User: Which surface of the ribonuclease P protein component from Alphaproteobacteria does this nanobody cover?

Target: MTRLTRRSEYLAANGGKRAPMPGFVLLVRAREDADPTMRIGITVSKKVGNAVARNRVKRRFRALAREVLPAAGIAGADHVLIGRTSAIERPYESLKTELVKALRKVTR

Starting nanobody: QVQLVESGGGLVQPRGSLRLSCAASGFSISNFLMSWYRQAPGKEREMVSTISATGRATNYSDSVKGRFTISRDNAKNTVYLHMNSLKPEDTAVYYCNAGGYRGIPWGQGTQVTVSS

Predicted structure:
């Protein structure tokens, strides 16, 4: 599992499947390269708060992705988590349950 | 319910051919990379081949390059593995997979046995 490093990769994910959750929006885009590697990108809206708040959400989402995506992620896809304001205070176990639910929704 | 069903395995002589099928139900394969894996007794499951969502790009493990061909028919929701020039070391249970958590479980697989 690797990270998205380019803005174009984040923008391309908007063409994929979308699952909104209370703490984030999940985007998943299957790539056309036959590479089974999963990739992860994290963005946090400026509406979430100041830099401290946004960095806290990013740190939490990195931990969440590392825990969940190896077993439940979509092979050969780019995954983007877009943080929402409620993610600041939302319990980690709630975010985890929601990410699993979001991944299930995008595989339907 | 979401399901993958492999078929087309069997007993075949060396240098023979087989065509495996993987029928998906409960979801569309058209948005997903699809893969074939195999597992021989006492060994870890290994990737054999992958195909991109549209079928435009493919990959193969070194052990099967030039002998196996992965293809897909998104309209039939099915993935294929055409196996030629089969060798005894190709003996394994073959599985297809679309990735994902709990939404796309592994199937039962299909046994391929290559012996004289």
């Amino acid at each position: 599992m690797t990270r998205l490093t380019r803005r174009s990769e984040y923008l391309a994910a908007n063409g994929g499947k979308r699952a909104p959750m209370p703490g984030f929006v999940l985007l998943v885009r299957a790539r056309e390269d036959a590479d089974p590697t999963m990739r992860i990108g994290i963005t946090v809206s400026k509406k979430v708060g100041n830099a401290v708040a946004r960095n806290r959400v990013k740190r939490r989402f990195r931990a969440l992705a590392r825990e969940v995506l190896p077993a439940a992620g979509i092979a050969g896809a780019d995954h983007v988590l877009i943080g929402r304001t409620s993610a600041i205070e939302r319990p980690y176990e709630s975010l985890k349950t929601e990410l699993v639910k979001a991944l299930r929704k995008v595989t339907r | 319910q979401v399901q993958l069903v492999e078929s087309g395995g069997g007993l075949v002589q060396p240098r023979g051919s087989l065509r495996l099928s993987c029928a998906a139900s409960g979801f569309s394969i058209s948005n997903f990379l699809m893969s074939w894996y195999r597992q021989a007794p006492g060994k870890e499951r290994e990737m054999v081949s992958t195909i991109s969502a549209t079928g435009r790009a493919t990959n193969y493990s070194d052990s099967v390059k030039g002998r196996f061909t992965i293809s897909r028919d998104n309209a039939k929701n099915t993935v294929y593995l055409h196996m030629n020039s089969l060798k005894p070391e190709d003996t394994a249970v073959y599985y297809c997979n679309a990735g994902g958590y709990r939404g796309i479980p592994w199937g039962q697989g299909t046994q391929v046995t290559v012996s004289s």

Model: CDR2 lies along the target's Glu32–Ala34 loop, while CDR1 and CDR3 reach the stretch from Ala72 to Gly76 and the helix bearing Arg104 and Thr107. Numbering is sequential along each chain, not an antibody scheme. All structures and binding changes here are computed, not measured.

User: The binder's Thr58, in CDR2, grazes target Ala34. How would you describe the impact of p.Thr58Arg?

Model: Negligible, the predictions suggest. Arginine also just grazes Ala34, so the starting design remains the running best.

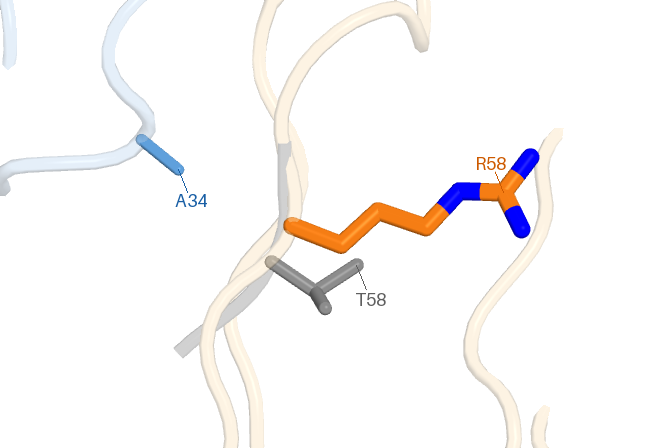
The p.Thr58Arg site beside target Ala34, with the old side chain gray, the new one orange and target residues blue. These views use one predicted model apiece and draw its polar contacts as dashes; only those that persist from model to model count as bonds in the text.

User: CDR1's Leu33 rests against target Ala34 and Gly76. Does p.Leu33Ile make a better or worse binder?

Model: A worse one, as modelled. Isoleucine keeps Ala34 but trades Gly76 for the target's Pro36 and Ala75. Branching nearer the backbone may fit less well between these loops. Leucine stays.

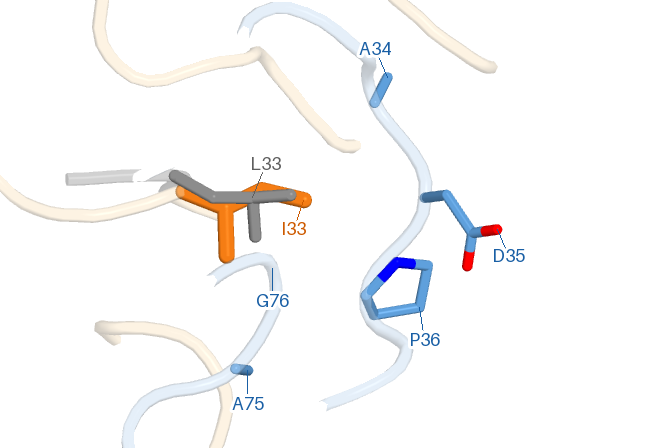
The p.Leu33Ile site with target Ala34, Pro36, Ala75 and Gly76.

User: CDR3's Gly103 has no lasting target contact. Is p.Gly103Phe favourable?

Model: Yes, strongly favourable in the predictions. The ring packs against the target's Ala72, Val100, Leu103, Arg104 and Thr107, probably burying a largely nonpolar helical patch that glycine leaves uncovered. Binder Arg102 also loses its proximity to the like-charged target Arg104 and replaces binder Tyr101 against Ala72. This becomes the running best.

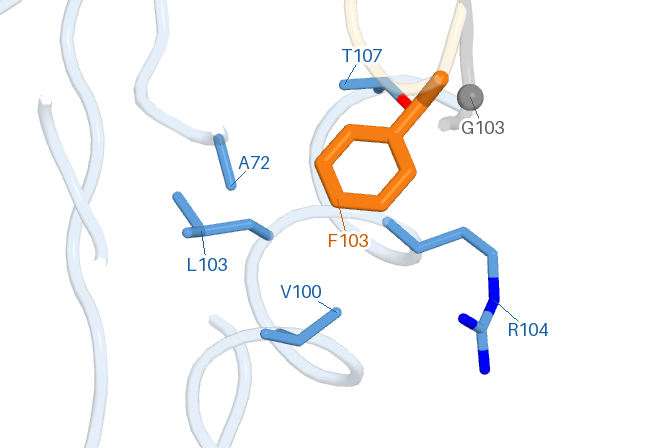
The p.Gly103Phe site with target Ala72, Val100, Leu103, Arg104 and Thr107.

User: Consider p.Ile51Ser, where CDR2's isoleucine brushes target Ala34. Does it raise, lower or preserve binding?

Model: It preserves predicted binding. Serine makes no persistent contact. Binder Thr50 and Asn59 lose hydrogen bonds to Ala34's backbone, perhaps offset by new contacts, including binder Asn31's hydrogen bond to target Lys17. The mutation is not kept.

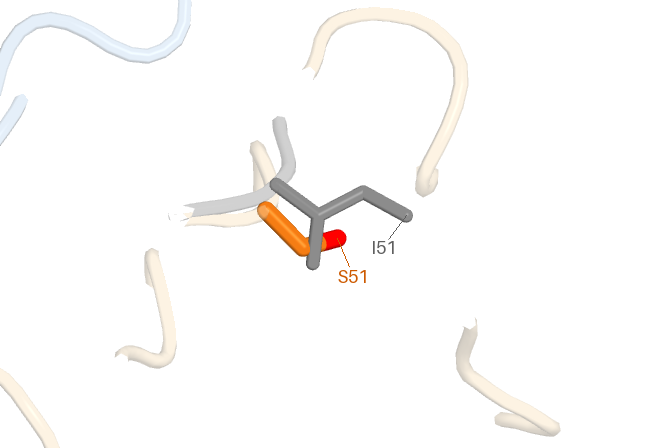
The p.Ile51Ser site, with no target residue close enough to draw.

User: CDR2's Ser52 hydrogen-bonds to target Glu32 and packs against it and Ala34. Does p.Ser52Asn bind more tightly or more loosely than the running best?

Model: More loosely, by prediction. Asparagine bonds to Glu32's backbone instead, and binder Thr54 loses its hold on that glutamate. A new salt bridge from binder Arg56 to Glu32 apparently cannot replace the compact hydroxyl network, so serine stays.

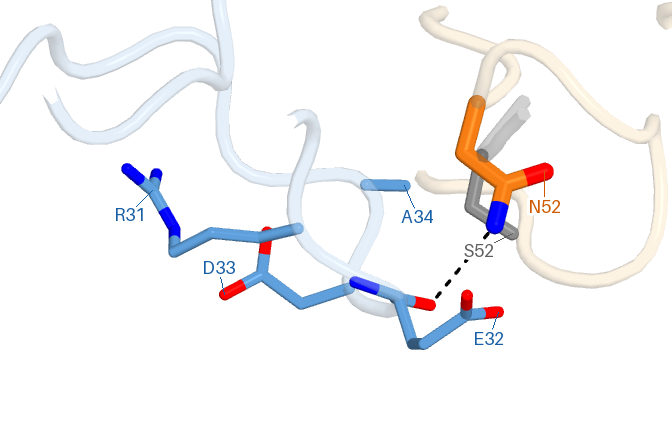
The p.Ser52Asn site with target Arg31 through Ala34.

User: CDR3's Tyr101 now lacks a stable target contact. What is the impact of p.Tyr101Asn?

Model: Positive, according to the predictions. Asparagine packs against target Ala72 and hydrogen-bonds to Gly73's backbone. Binder Arg102 gains a backbone bond to target Ala71, and binder Ile104 meets target Thr107. A slimmer polar residue may let CDR3 settle closer. This is the new running best.

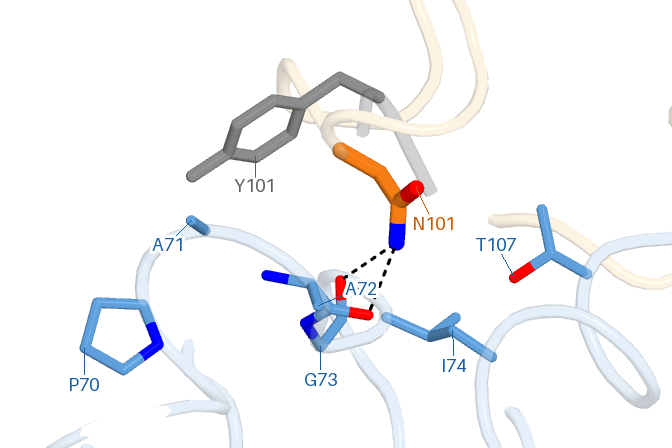
The p.Tyr101Asn site with target Pro70 through Ile74 and Thr107.

User: In this round, binder Thr58 still skims target Ala34. Is p.Thr58Trp better or worse?

Model: Neither; the predictions are comparable. Even tryptophan only skims Ala34, suggesting this side chain is peripheral to the interface. Threonine stays.

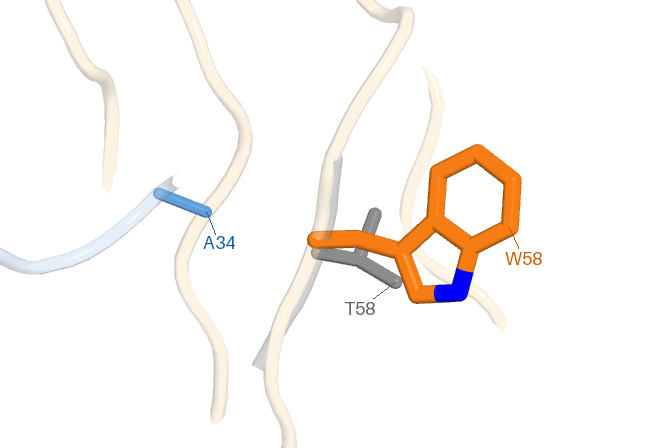
The p.Thr58Trp site beside target Ala34.

User: Binder Asn101 touches target Ala72 and bonds to Gly73's backbone. Is p.Asn101Lys favourable?

Model: It is predicted to be neutral. Lysine lies against the target's Met38, Ala71 and Gly73 and bonds to Pro70's backbone, while binder Arg102 loses its bond to Ala71. Either side chain can donate a hydrogen bond to backbone oxygen, which may explain the tie. Asparagine stays.

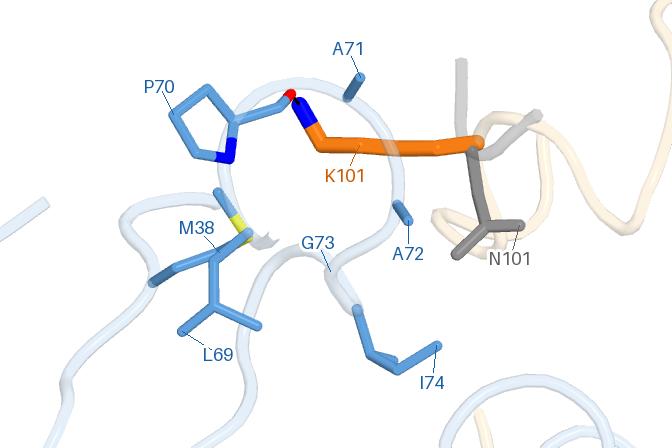
The p.Asn101Lys site with target Met38 and Leu69 through Ile74.

User: Consider p.Phe103Ile, replacing the binder's ring on the helical patch. Does it raise, lower or preserve binding?

Model: It sharply lowers predicted binding. Isoleucine keeps the target's Ala72, Leu103 and Arg104 but misses Val100 and Thr107, probably because it is too small to span the patch. Phenylalanine stays.

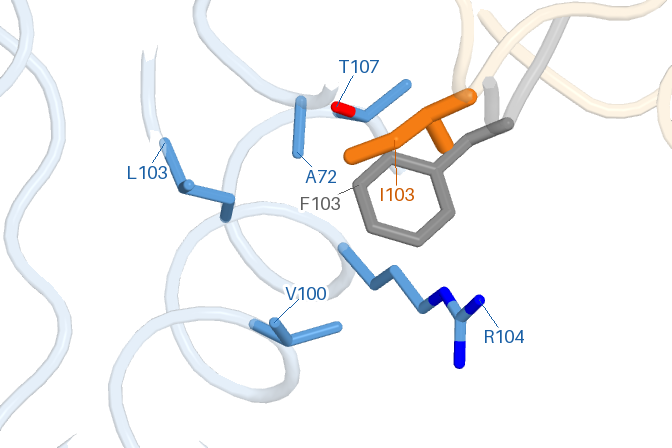
The p.Phe103Ile site with target Ala72, Val100, Leu103, Arg104 and Thr107.

User: Binder Ser52 holds target Glu32. Does p.Ser52Phe bind more tightly or more loosely?

Model: More loosely, as computed, so it is dropped. The ring lies on the target's Ala34, Asp35 and Pro36 but cannot replace serine's hydrogen bond, and binder Thr50 loses its bond to Ala34. Bulk seems to disturb this loop's fit.

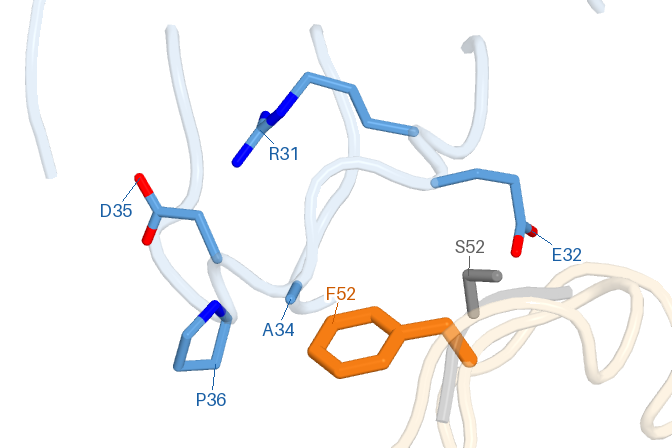
The p.Ser52Phe site with target Arg31, Glu32, Ala34, Asp35 and Pro36.

User: Binder Leu33 touches target Ala34, and binder Ser52 bonds to Glu32. How would you describe p.Leu33Ile together with p.Ser52His?

Model: Strongly negative in the predictions, and neither is kept. The complex cannot be placed reliably, so there are no contacts to interpret. Isoleucine already fares worse alone, but histidine's share is unknown.

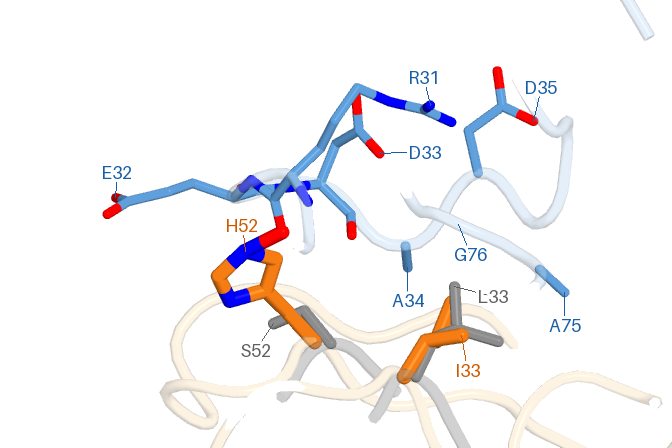
The p.Leu33Ile and p.Ser52His sites with target Arg31 through Asp35, Ala75 and Gly76.

User: Binder Phe103 spans the patch from target Ala72 to Thr107. Is p.Phe103Leu better or worse?

Model: Much worse, by prediction, and it is set aside. Like isoleucine, leucine misses target Val100 and Thr107, and binder Ile104 loses Thr107 too. Hydrophobicity alone appears insufficient.

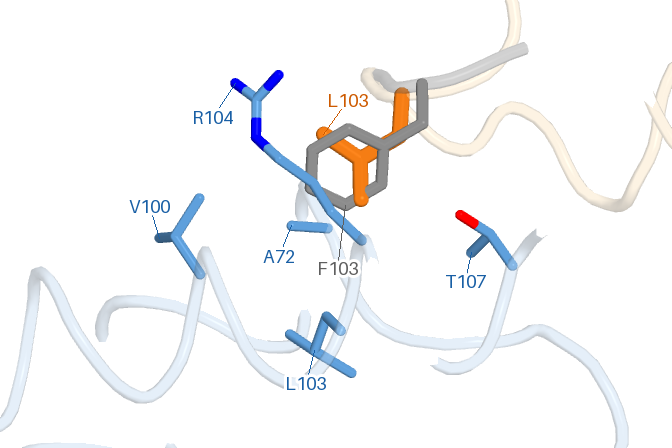
The p.Phe103Leu site with target Ala72, Val100, Leu103, Arg104 and Thr107.

User: Is p.Phe103Met, replacing that same ring on the patch, favourable?

Model: No, it is predicted to be highly unfavourable. Methionine retains only target Arg104. Its flexible chain presumably cannot substitute for a broad, rigid face, so the ring stays.

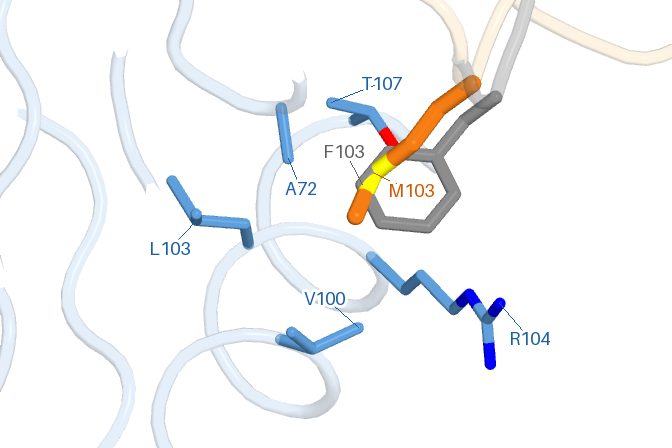
The p.Phe103Met site with target Ala72, Val100, Leu103, Arg104 and Thr107.

User: CDR1's Phe32 rests on target Ile74 and Thr107, and binder Phe103 covers the patch. Does p.Phe32Tyr with p.Phe103Leu raise, lower or preserve binding?

Model: The pair greatly lowers modelled binding and is dropped. Tyrosine keeps both contacts and adds hydrogen bonds to the backbone of target Val106 and Thr107, but leucine again misses Val100 and Thr107. Leucine alone is enough for a large loss, and tyrosine does not rescue it.

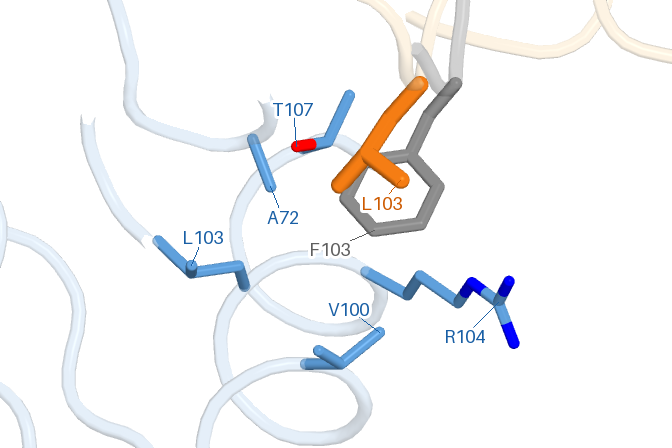
The p.Phe103Leu site with target Ala72, Val100, Leu103, Arg104 and Thr107.

User: CDR3's Arg102 touches target Ala72 and bonds backbone to backbone with Ala71. Does p.Arg102Ala bind more tightly or more loosely?

Model: Neither; it is expected to bind about as well. Alanine loses the Ala72 contact but keeps the backbone bond, suggesting the long charged side chain adds little. The running best is unchanged.

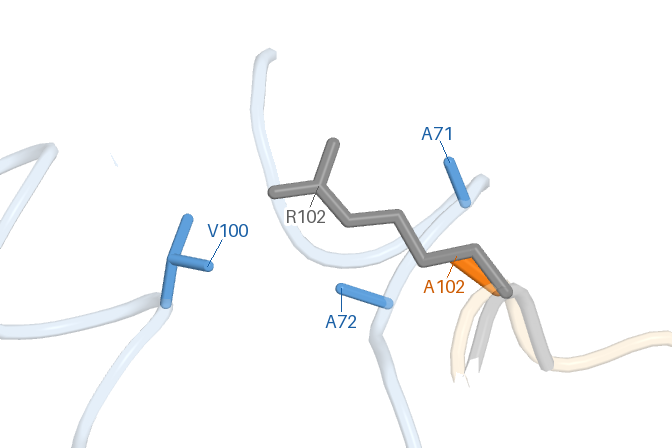
The p.Arg102Ala site with target Ala71, Ala72 and Val100.

User: Binder Phe32 lies against target Ile74 and Thr107, while CDR3's Ala98 grazes target Ala75. What is the impact of p.Phe32Leu with p.Ala98Ile?

Model: Positive, as predicted, and both are kept. Leucine only brushes Ile74 and Thr107, and isoleucine brushes Ala75 and Thr107. Binder Ala53 gains a backbone bond to target Glu32, while binder Asn101 loses its packing on Ala72. These contacts don't clearly explain the gain, and neither mutation can be credited alone.

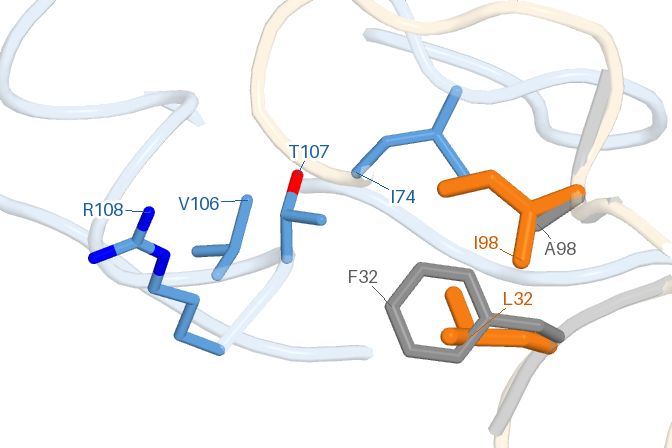
The p.Phe32Leu and p.Ala98Ile sites with target Ile74, Val106, Thr107 and Arg108.

User: Which design is best overall?

Model: The one carrying p.Phe32Leu, p.Ala98Ile, p.Tyr101Asn and p.Gly103Phe. It is predicted to bind far better than the start, with a confidently modelled interface.

Final nanobody: QVQLVESGGGLVQPRGSLRLSCAASGFSISNLLMSWYRQAPGKEREMVSTISATGRATNYSDSVKGRFTISRDNAKNTVYLHMNSLKPEDTAVYYCNIGGNRFIPWGQGTQVTVSS

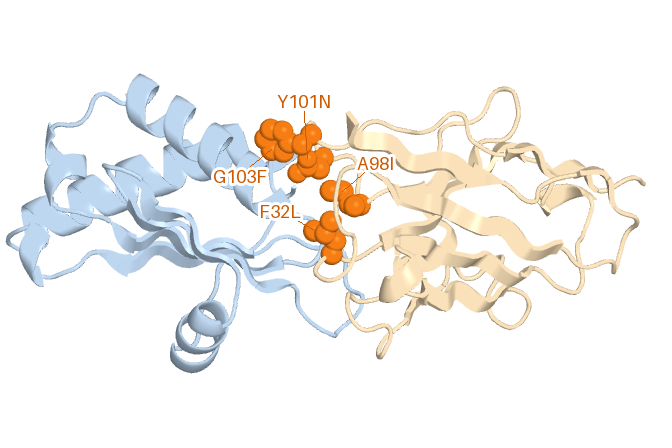
The whole final complex, with the target pale blue, the binder pale orange and side chains that differ from the start as orange spheres.

User: What does this target want from a binder?

Model: Above all, the predictions favor phenylalanine at binder position 103, spanning the target's Ala72, Val100, Leu103, Arg104 and Thr107. They also favor small hydroxyl side chains, binder Ser52 and Thr54, around target Glu32, and binder Leu33 against target Ala34. At binder position 101, they prefer asparagine or lysine, bonding to the target backbone between Pro70 and Gly73, over tyrosine. Binder Leu32 and Ile98 are supported only as a pair, while positions 51, 58 and 102 tolerate the changes tried. The predictions argue against glycine or aliphatic side chains at binder position 103, larger residues at 52 and isoleucine at 33.